The starting design was an antibody Fv modelled against an excisionase-family DNA binding domain from Meiothermus granaticius.

Target sequence: MQTSMVNGGAASAERESKAKLAYSVEEFAQAVGLSRNHAYALVRGGIVKAVRAGSRWVIPIKAVECWLEDKDDCAGRNR

Starting design: VH: QVQLVQSGAEVKKPGSSVKVSCKASGYTFTSRRINWVRQAPGQGLEWMGEIRIKRDKTYYNEKFKAKATITADKSTSTAYMELSSLRSEDTAVYYCARSDHIFRGVLEYWGQGTTVTVSS VL: DIQMTQSPSSLSASVGDRVTITCRASQDINGMINWYQQKPGKAPKLLIYYDDLLESGVPSRFSGSGSGTDFTFTISSLQPEDIATYFCQQGSEYFTTFGGGTKVEIK

All structures, and every verdict on whether an edit strengthened, weakened or maintained binding, came from computation rather than measurement. Numbering runs sequentially along each chain, not by an antibody scheme. Binder residues are marked VH or VL, and unmarked residues belong to the target.

VH faced an acidic target loop: VH Arg33 formed a salt bridge with Asp70, while VH Arg55 and VH Lys57 paired with Asp72. In CDR-H3, VH His101 hydrogen-bonded to Trp67 and Leu68, VH Ile102 lay against Trp67, VH Phe103 against Leu42, and VH Arg104 reached Gly45 and Ile47. Alongside, VL Asn30 met Arg44, VL Met32 covered Gly45 and Ile47, and VL Leu53 rested on His38.

## Trial 1

VH p.Ile102Leu + VL p.Tyr94Lys was predicted to leave stability about unchanged. VH Leu102 stayed against Trp67, adding a backbone hydrogen bond to it and contact with Leu68, but VH His101 lost a bond to Trp67. VL position 94 had no steady contact either way. Neither edit was kept.

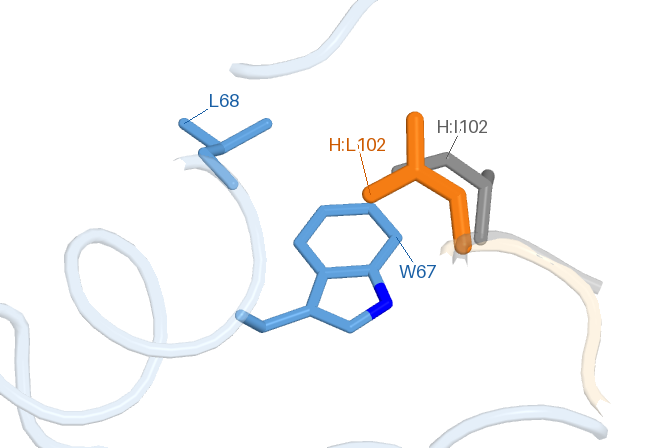
VH p.Ile102Leu beside Trp67 and Leu68, with the old side chain gray, the new one orange and target residues blue. Throughout, dashed lines are the polar contacts of just the one model drawn; only those that persist from model to model count as bonds in the text.

## Trial 2

Alone, VL p.Tyr94Leu made no appreciable difference to predicted stability. Neither side chain engaged the target consistently, which probably explains the tolerance. The parent sequence stood.

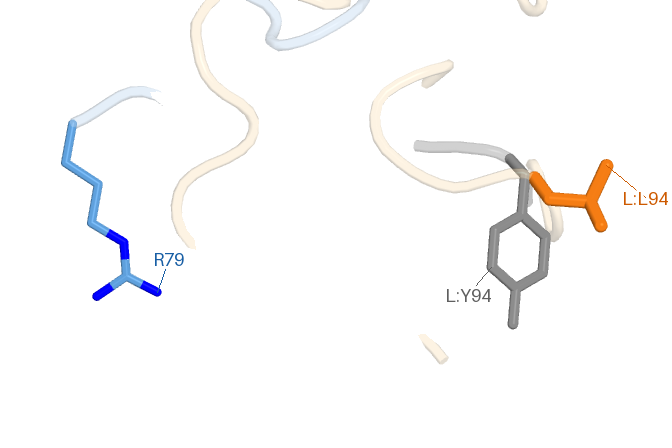
VL p.Tyr94Leu with target Arg79.

## Trial 3

VH p.Ile102Val was predicted to destabilize the complex and was dropped. Isoleucine had leaned on Trp67, and the shorter valine may have covered that ring less well. The variant could not be placed reliably, so this remains an inference.

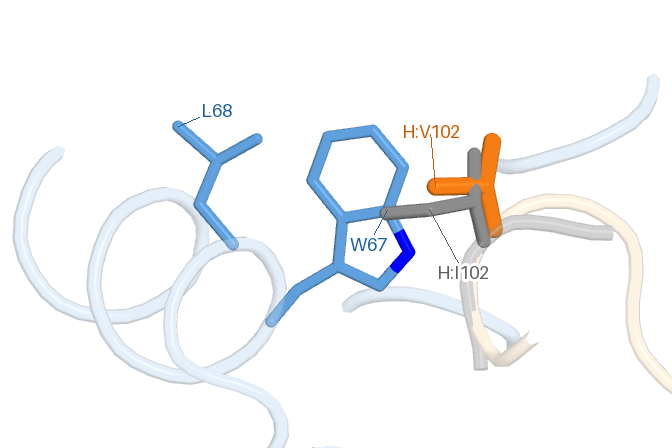
VH p.Ile102Val near target Trp67 and Leu68.

## Trial 4

The pair VH p.Arg33Lys + VH p.Arg104Lys was predicted to destabilize the complex. VH Arg33 had paired with Asp70, and VH Arg104 had bonded to the Gly45 backbone and touched Ile47. Preserving charge was apparently insufficient, but no dependable model showed what replaced those contacts. The pair was discarded.

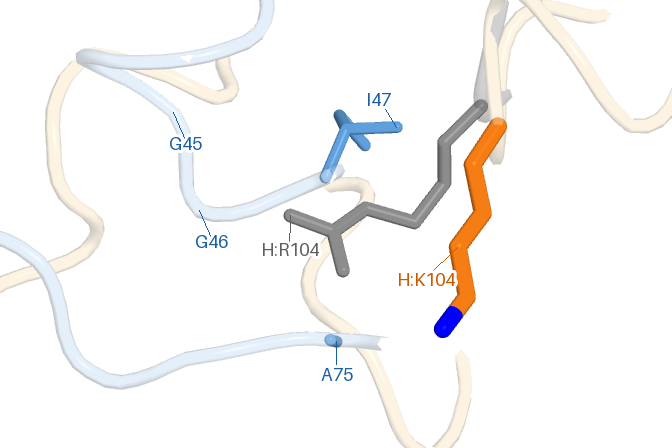
VH p.Arg104Lys among target Gly45, Gly46, Ile47 and Ala75.

## Trial 5

With VL p.Leu53Ile + VL p.Ser92Phe, the prediction was a destabilized complex, and neither edit was retained. VL Leu53 had touched His38, whereas VL Ser92 had no regular partner. Altered branching or added bulk could have been responsible, but the variant's placement was uncertain.

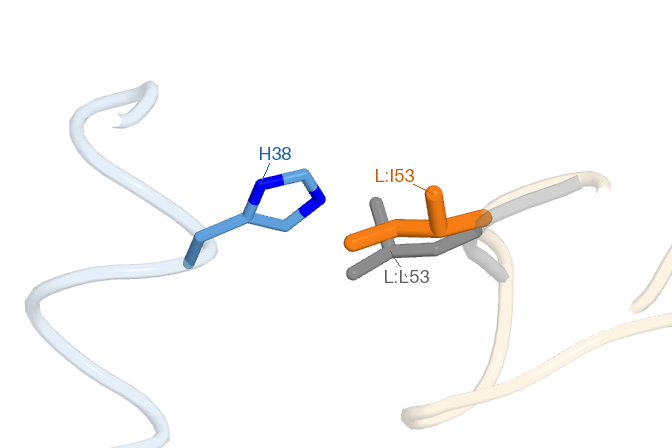
VL p.Leu53Ile beside target His38, overlaid on the parent sequence's pose.

## Trial 6

VH p.Lys54Thr + VH p.Arg104Lys was predicted to stabilize the complex, and both edits entered the parent sequence. VH Thr54 gave up a glancing contact with Glu69, and VH Lys104 kept Ile47 but lost the bond to Gly45. Elsewhere, VL Tyr50 gained Ala41 and VH Arg55 left Lys71. These contacts do not readily explain the gain.

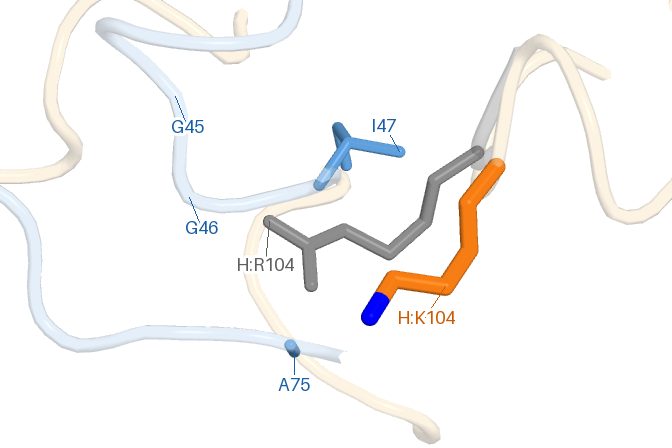
VH p.Arg104Lys with target Gly45, Gly46, Ile47 and Ala75.

## Trial 7

VL p.Asp51Thr + VL p.Phe95Pro was predicted to destabilize the complex severely and was rejected. Neither original residue had held the target steadily, and no reliable pose emerged. The cost may have been indirect, perhaps because proline restricts the backbone and could have distorted CDR-L3.

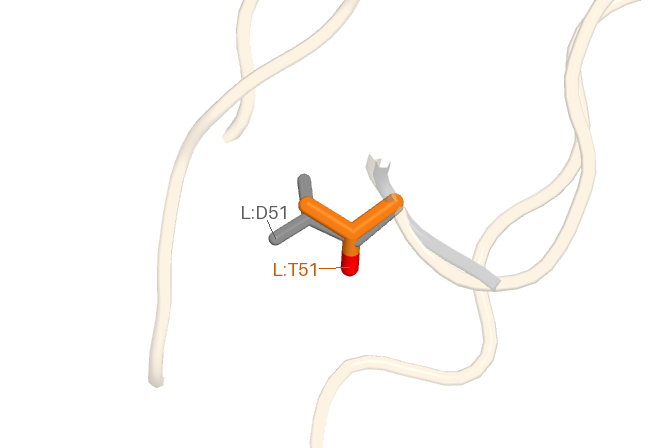
VL p.Asp51Thr overlaid on the parent sequence's pose, with no target residue close enough to draw.

## Trial 8

For VH p.Arg52Tyr + VL p.Tyr94Asn, a large destabilization was predicted, so the parent sequence stayed. VH Arg52 had formed a salt bridge with Asp72, while VL Tyr94 only brushed Asp72 and Asp73. Losing the positive charge seems the likelier cause, since VL position 94 had tolerated other edits, though no trustworthy pose confirmed this.

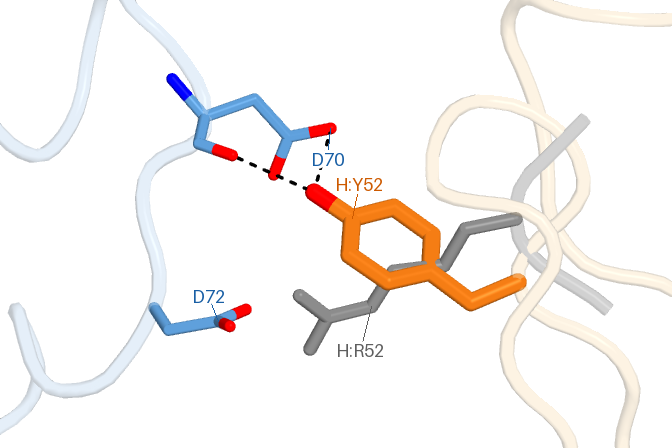
VH p.Arg52Tyr beside target Asp70 and Asp72.

## Trial 9

Together, VH p.Arg33Lys + VH p.Arg52Glu + VH p.Tyr59Asn + VL p.Tyr50Pro were predicted to destabilize the complex greatly. The arginines had paired with Asp70 and Asp72, VH Tyr59 had grazed Asp72, and VL Tyr50 had covered Ala41 and Leu42. Glutamate could repel the acidic loop, and proline removed an aromatic surface, but the new geometry was unresolved and no cause was isolated. All were dropped.

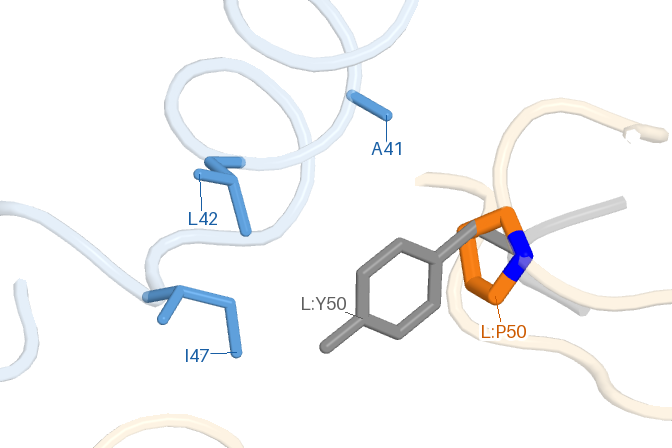
VL p.Tyr50Pro overlaid on the parent sequence's pose, near target Ala41, Leu42 and Ile47.

## Trial 10

The single edit VL p.Leu53Phe was predicted to stabilize the complex and was carried forward. Leucine had reached only His38, whereas phenylalanine spanned Asn37, His38 and Ala41. Its broad ring probably covered this turn of target helix more fully. VL Asn30 also gained contacts with Arg44, and VH Arg55 with Lys71.

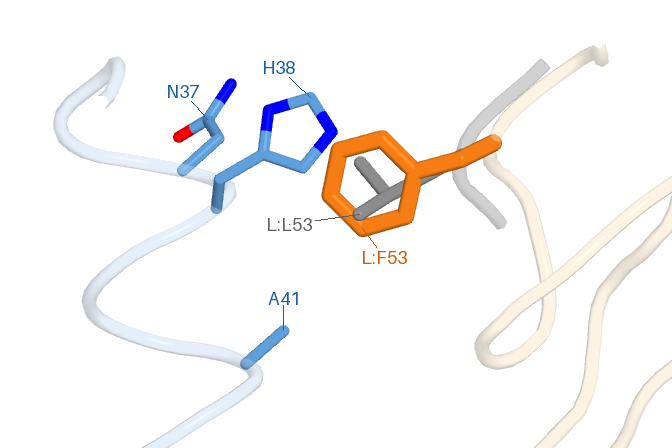
VL p.Leu53Phe against target Asn37, His38 and Ala41.

## Trial 11

VH p.Arg52Lys + VL p.Asn30Arg stabilized the complex in the prediction and gave the new parent sequence. VH Lys52 retained the Asp72 salt bridge while adding another to Asp70 and a bond to its backbone. VL Arg30 kept a backbone bond to Arg44 and reached the backbones of Gly45 and Gly76. VH Tyr59 also bonded to Asp72. Flexible, positive donors suit such carboxylates and carbonyls, so either edit may have helped.

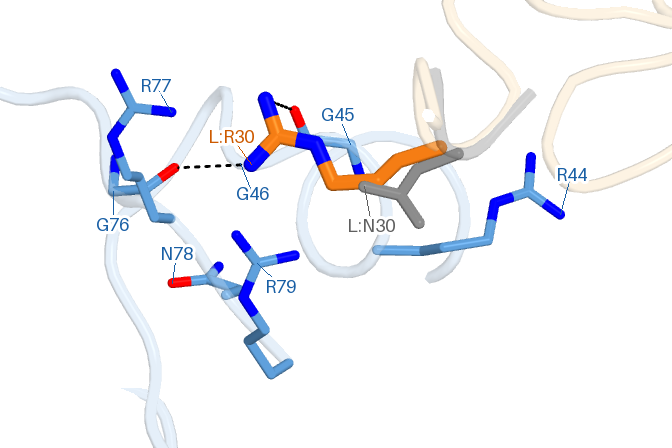
VL p.Asn30Arg with target Arg44 to Gly46 and Gly76 to Arg79.

## Trial 12

The combination VH p.Arg55Tyr + VH p.His101Lys + VH p.Ile102Leu + VL p.Met32Leu was predicted to stabilize the complex, and all four were adopted. VH Tyr55 bonded to the Glu69 backbone and lay against Lys71, where arginine had by then lacked a steady contact. VH Leu102 kept Trp67 and added Leu34, and VL Leu32 preserved contact with Gly45 and Ile47.

VH Lys101 surrendered histidine's hydrogen bonds and VH Lys52 lost its Asp70 salt bridge, but VH Lys104 gained Trp67 and VH Lys52 bonded to the Lys71 backbone. The new packing and backbone bonds plausibly outweighed the losses, though no single edit can be credited.

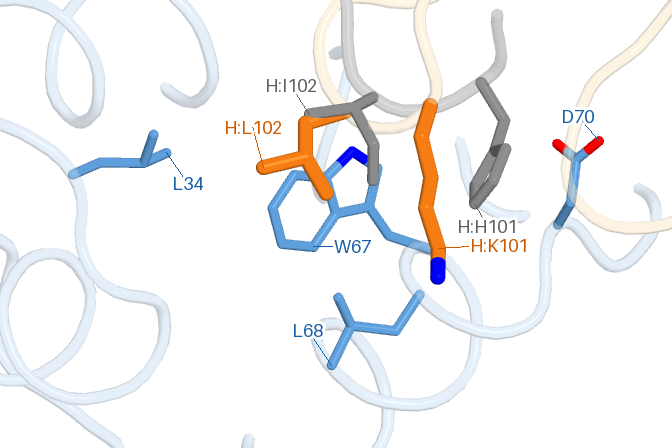
VH p.Ile102Leu + VH p.His101Lys near target Leu34, Trp67, Leu68 and Asp70.

## Trial 13

Predicted stability held roughly level with VH p.Thr54Arg + VL p.Tyr94Lys, which was not kept. VH Arg54 merely grazed Glu69, where threonine had no steady partner, and VL Lys94 lost tyrosine's bond to the Asp73 backbone. A salt bridge gained between VH Lys57 and Asp72 may have compensated.

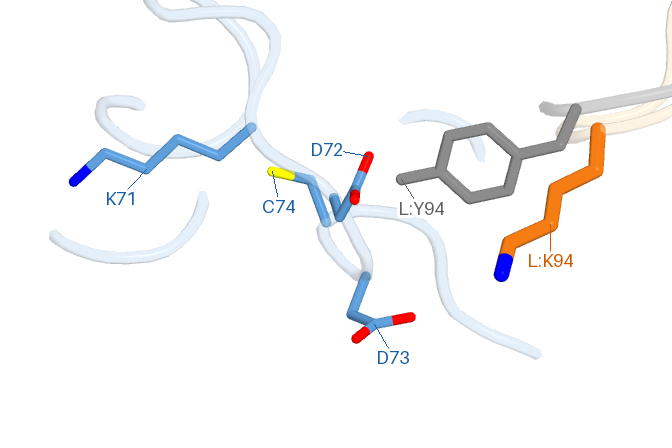
VL p.Tyr94Lys beside target Lys71 to Cys74.

## Trial 14

VL p.Phe53Pro + VL p.Tyr94Phe was predicted to destabilize the complex sharply and was discarded. VL Pro53 only brushed His38, giving up the ring's coverage of Asn37 and Ala41, and VL Tyr49 lost its bond to His38. Without a hydroxyl, VL Phe94 made no bond to Asp73. Given the earlier tolerance at VL position 94, proline was the likelier cause.

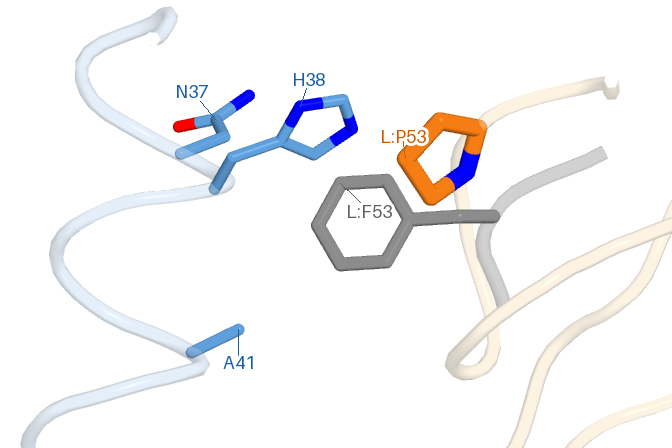
VL p.Phe53Pro with target Asn37, His38 and Ala41.

## Trial 15

VH p.Arg33Ile + VH p.Lys101Gln destabilized the modelled complex, leaving the parent sequence in place. VH Ile33 could not sustain the salt bridge to Asp70. VH Gln101 bonded to the Leu68 backbone, which lysine had hardly reached, and touched Asp70. VH Lys52 picked up a bridge to Asp70 but lost its backbone bonds, suggesting that the rearrangement did not make up for the arginine.

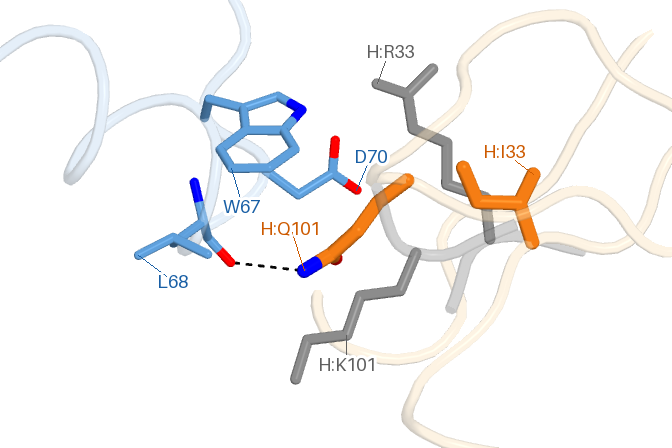
VH p.Lys101Gln + VH p.Arg33Ile near target Trp67, Leu68 and Asp70.

## Trial 16

VH p.Ile53Pro + VL p.Thr96Leu was predicted to be essentially neutral and was not adopted. Neither position had a lasting target contact before or after, and the contacts lost by VH Lys52 and VL Glu93 apparently mattered little on balance.

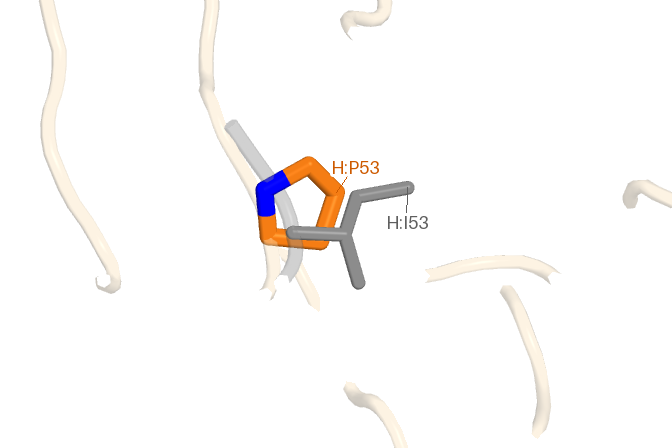
VH p.Ile53Pro, with no target residue near enough to show.

## Trial 17

With VH p.Phe103Gln + VL p.Leu32Val, the complex was predicted to be strongly destabilized. VH Phe103 had nestled against Leu34, His38 and Leu42, whereas glutamine offered only a hydrogen bond to His38. The shorter VL Val32 kept Gly45 but lost Ile47. Both edits removed hydrophobic contact, probably explaining the cost, and neither was retained.

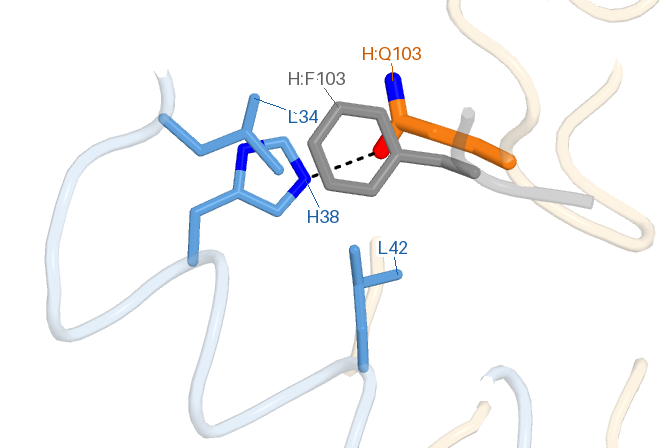
VH p.Phe103Gln among target Leu34, His38 and Leu42.

## Trial 18

VH p.Leu102Tyr + VL p.Asp28Tyr + VL p.Arg30Thr + VL p.Phe53Tyr was predicted to destabilize the complex greatly and was rejected. VL Thr30 lost arginine's reach to Gly76 and Arg79, and VL Tyr28 lost a faint touch on Arg79. VH Tyr102 and VL Tyr53 kept their predecessors' contacts, the latter adding a bond to the Asn37 backbone. However, VH Phe103 left Leu34 and VH Lys104 left Ile47, so crowding in CDR-H3 may also have contributed.

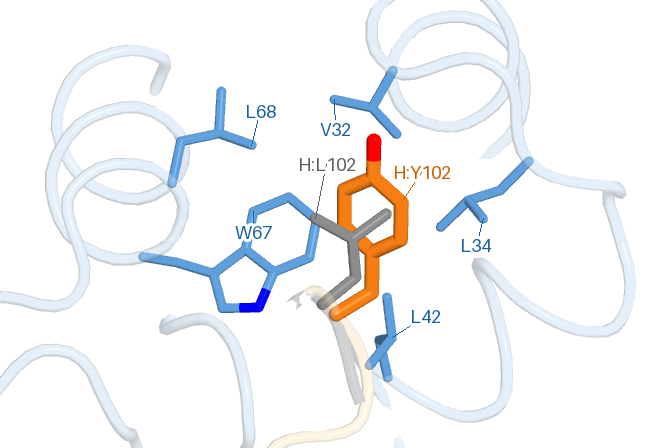
VH p.Leu102Tyr with target Val32, Leu34, Leu42, Trp67 and Leu68.

## The resulting design and the target's preferences

The best design came from trial 12 and was predicted to form a far more stable complex than the start, with a confidently modelled interface. It carried VH p.Arg52Lys + p.Lys54Thr + p.Arg55Tyr + p.His101Lys + p.Ile102Leu + p.Arg104Lys, and VL p.Asn30Arg + p.Met32Leu + p.Leu53Phe.

Final design: VH: QVQLVQSGAEVKKPGSSVKVSCKASGYTFTSRRINWVRQAPGQGLEWMGEIKITYDKTYYNEKFKAKATITADKSTSTAYMELSSLRSEDTAVYYCARSDKLFKGVLEYWGQGTTVTVSS VL: DIQMTQSPSSLSASVGDRVTITCRASQDIRGLINWYQQKPGKAPKLLIYYDDFLESGVPSRFSGSGSGTDFTFTISSLQPEDIATYFCQQGSEYFTTFGGGTKVEIK

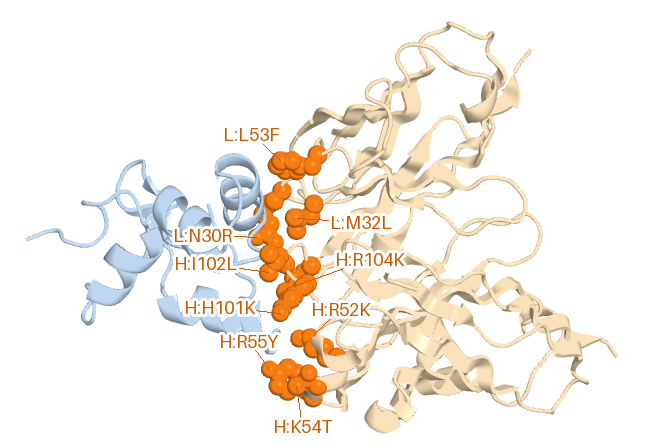
The whole final complex, with the target pale blue, the binder pale orange and side chains differing from the start as orange spheres.

The predictions favored positive side chains facing Asp70 and Asp72, supplied by VH Arg33, VH Lys52 and VH Lys104, with VH Tyr55 and VH Tyr59 adding hydrogen bonds nearby. Over Leu34, Leu42, Ile47 and Trp67, they favored hydrophobic cover from VH Leu102, VH Phe103, VL Leu32 and VL Tyr50. The long VL Arg30 reached the target's tail. Phenylalanine at VL position 53, across Asn37, His38 and Ala41, was the only gain traced to a single edit.

They disfavored valine at VH position 102. On the weaker evidence of combined edits, they also disfavored removing the positive charge at VH positions 33 or 52, a polar residue at VH position 103, short side chains at VL positions 30 and 32, and proline at VL positions 50, 53 or 95. VL position 94 tolerated leucine or lysine but offered no predicted gain.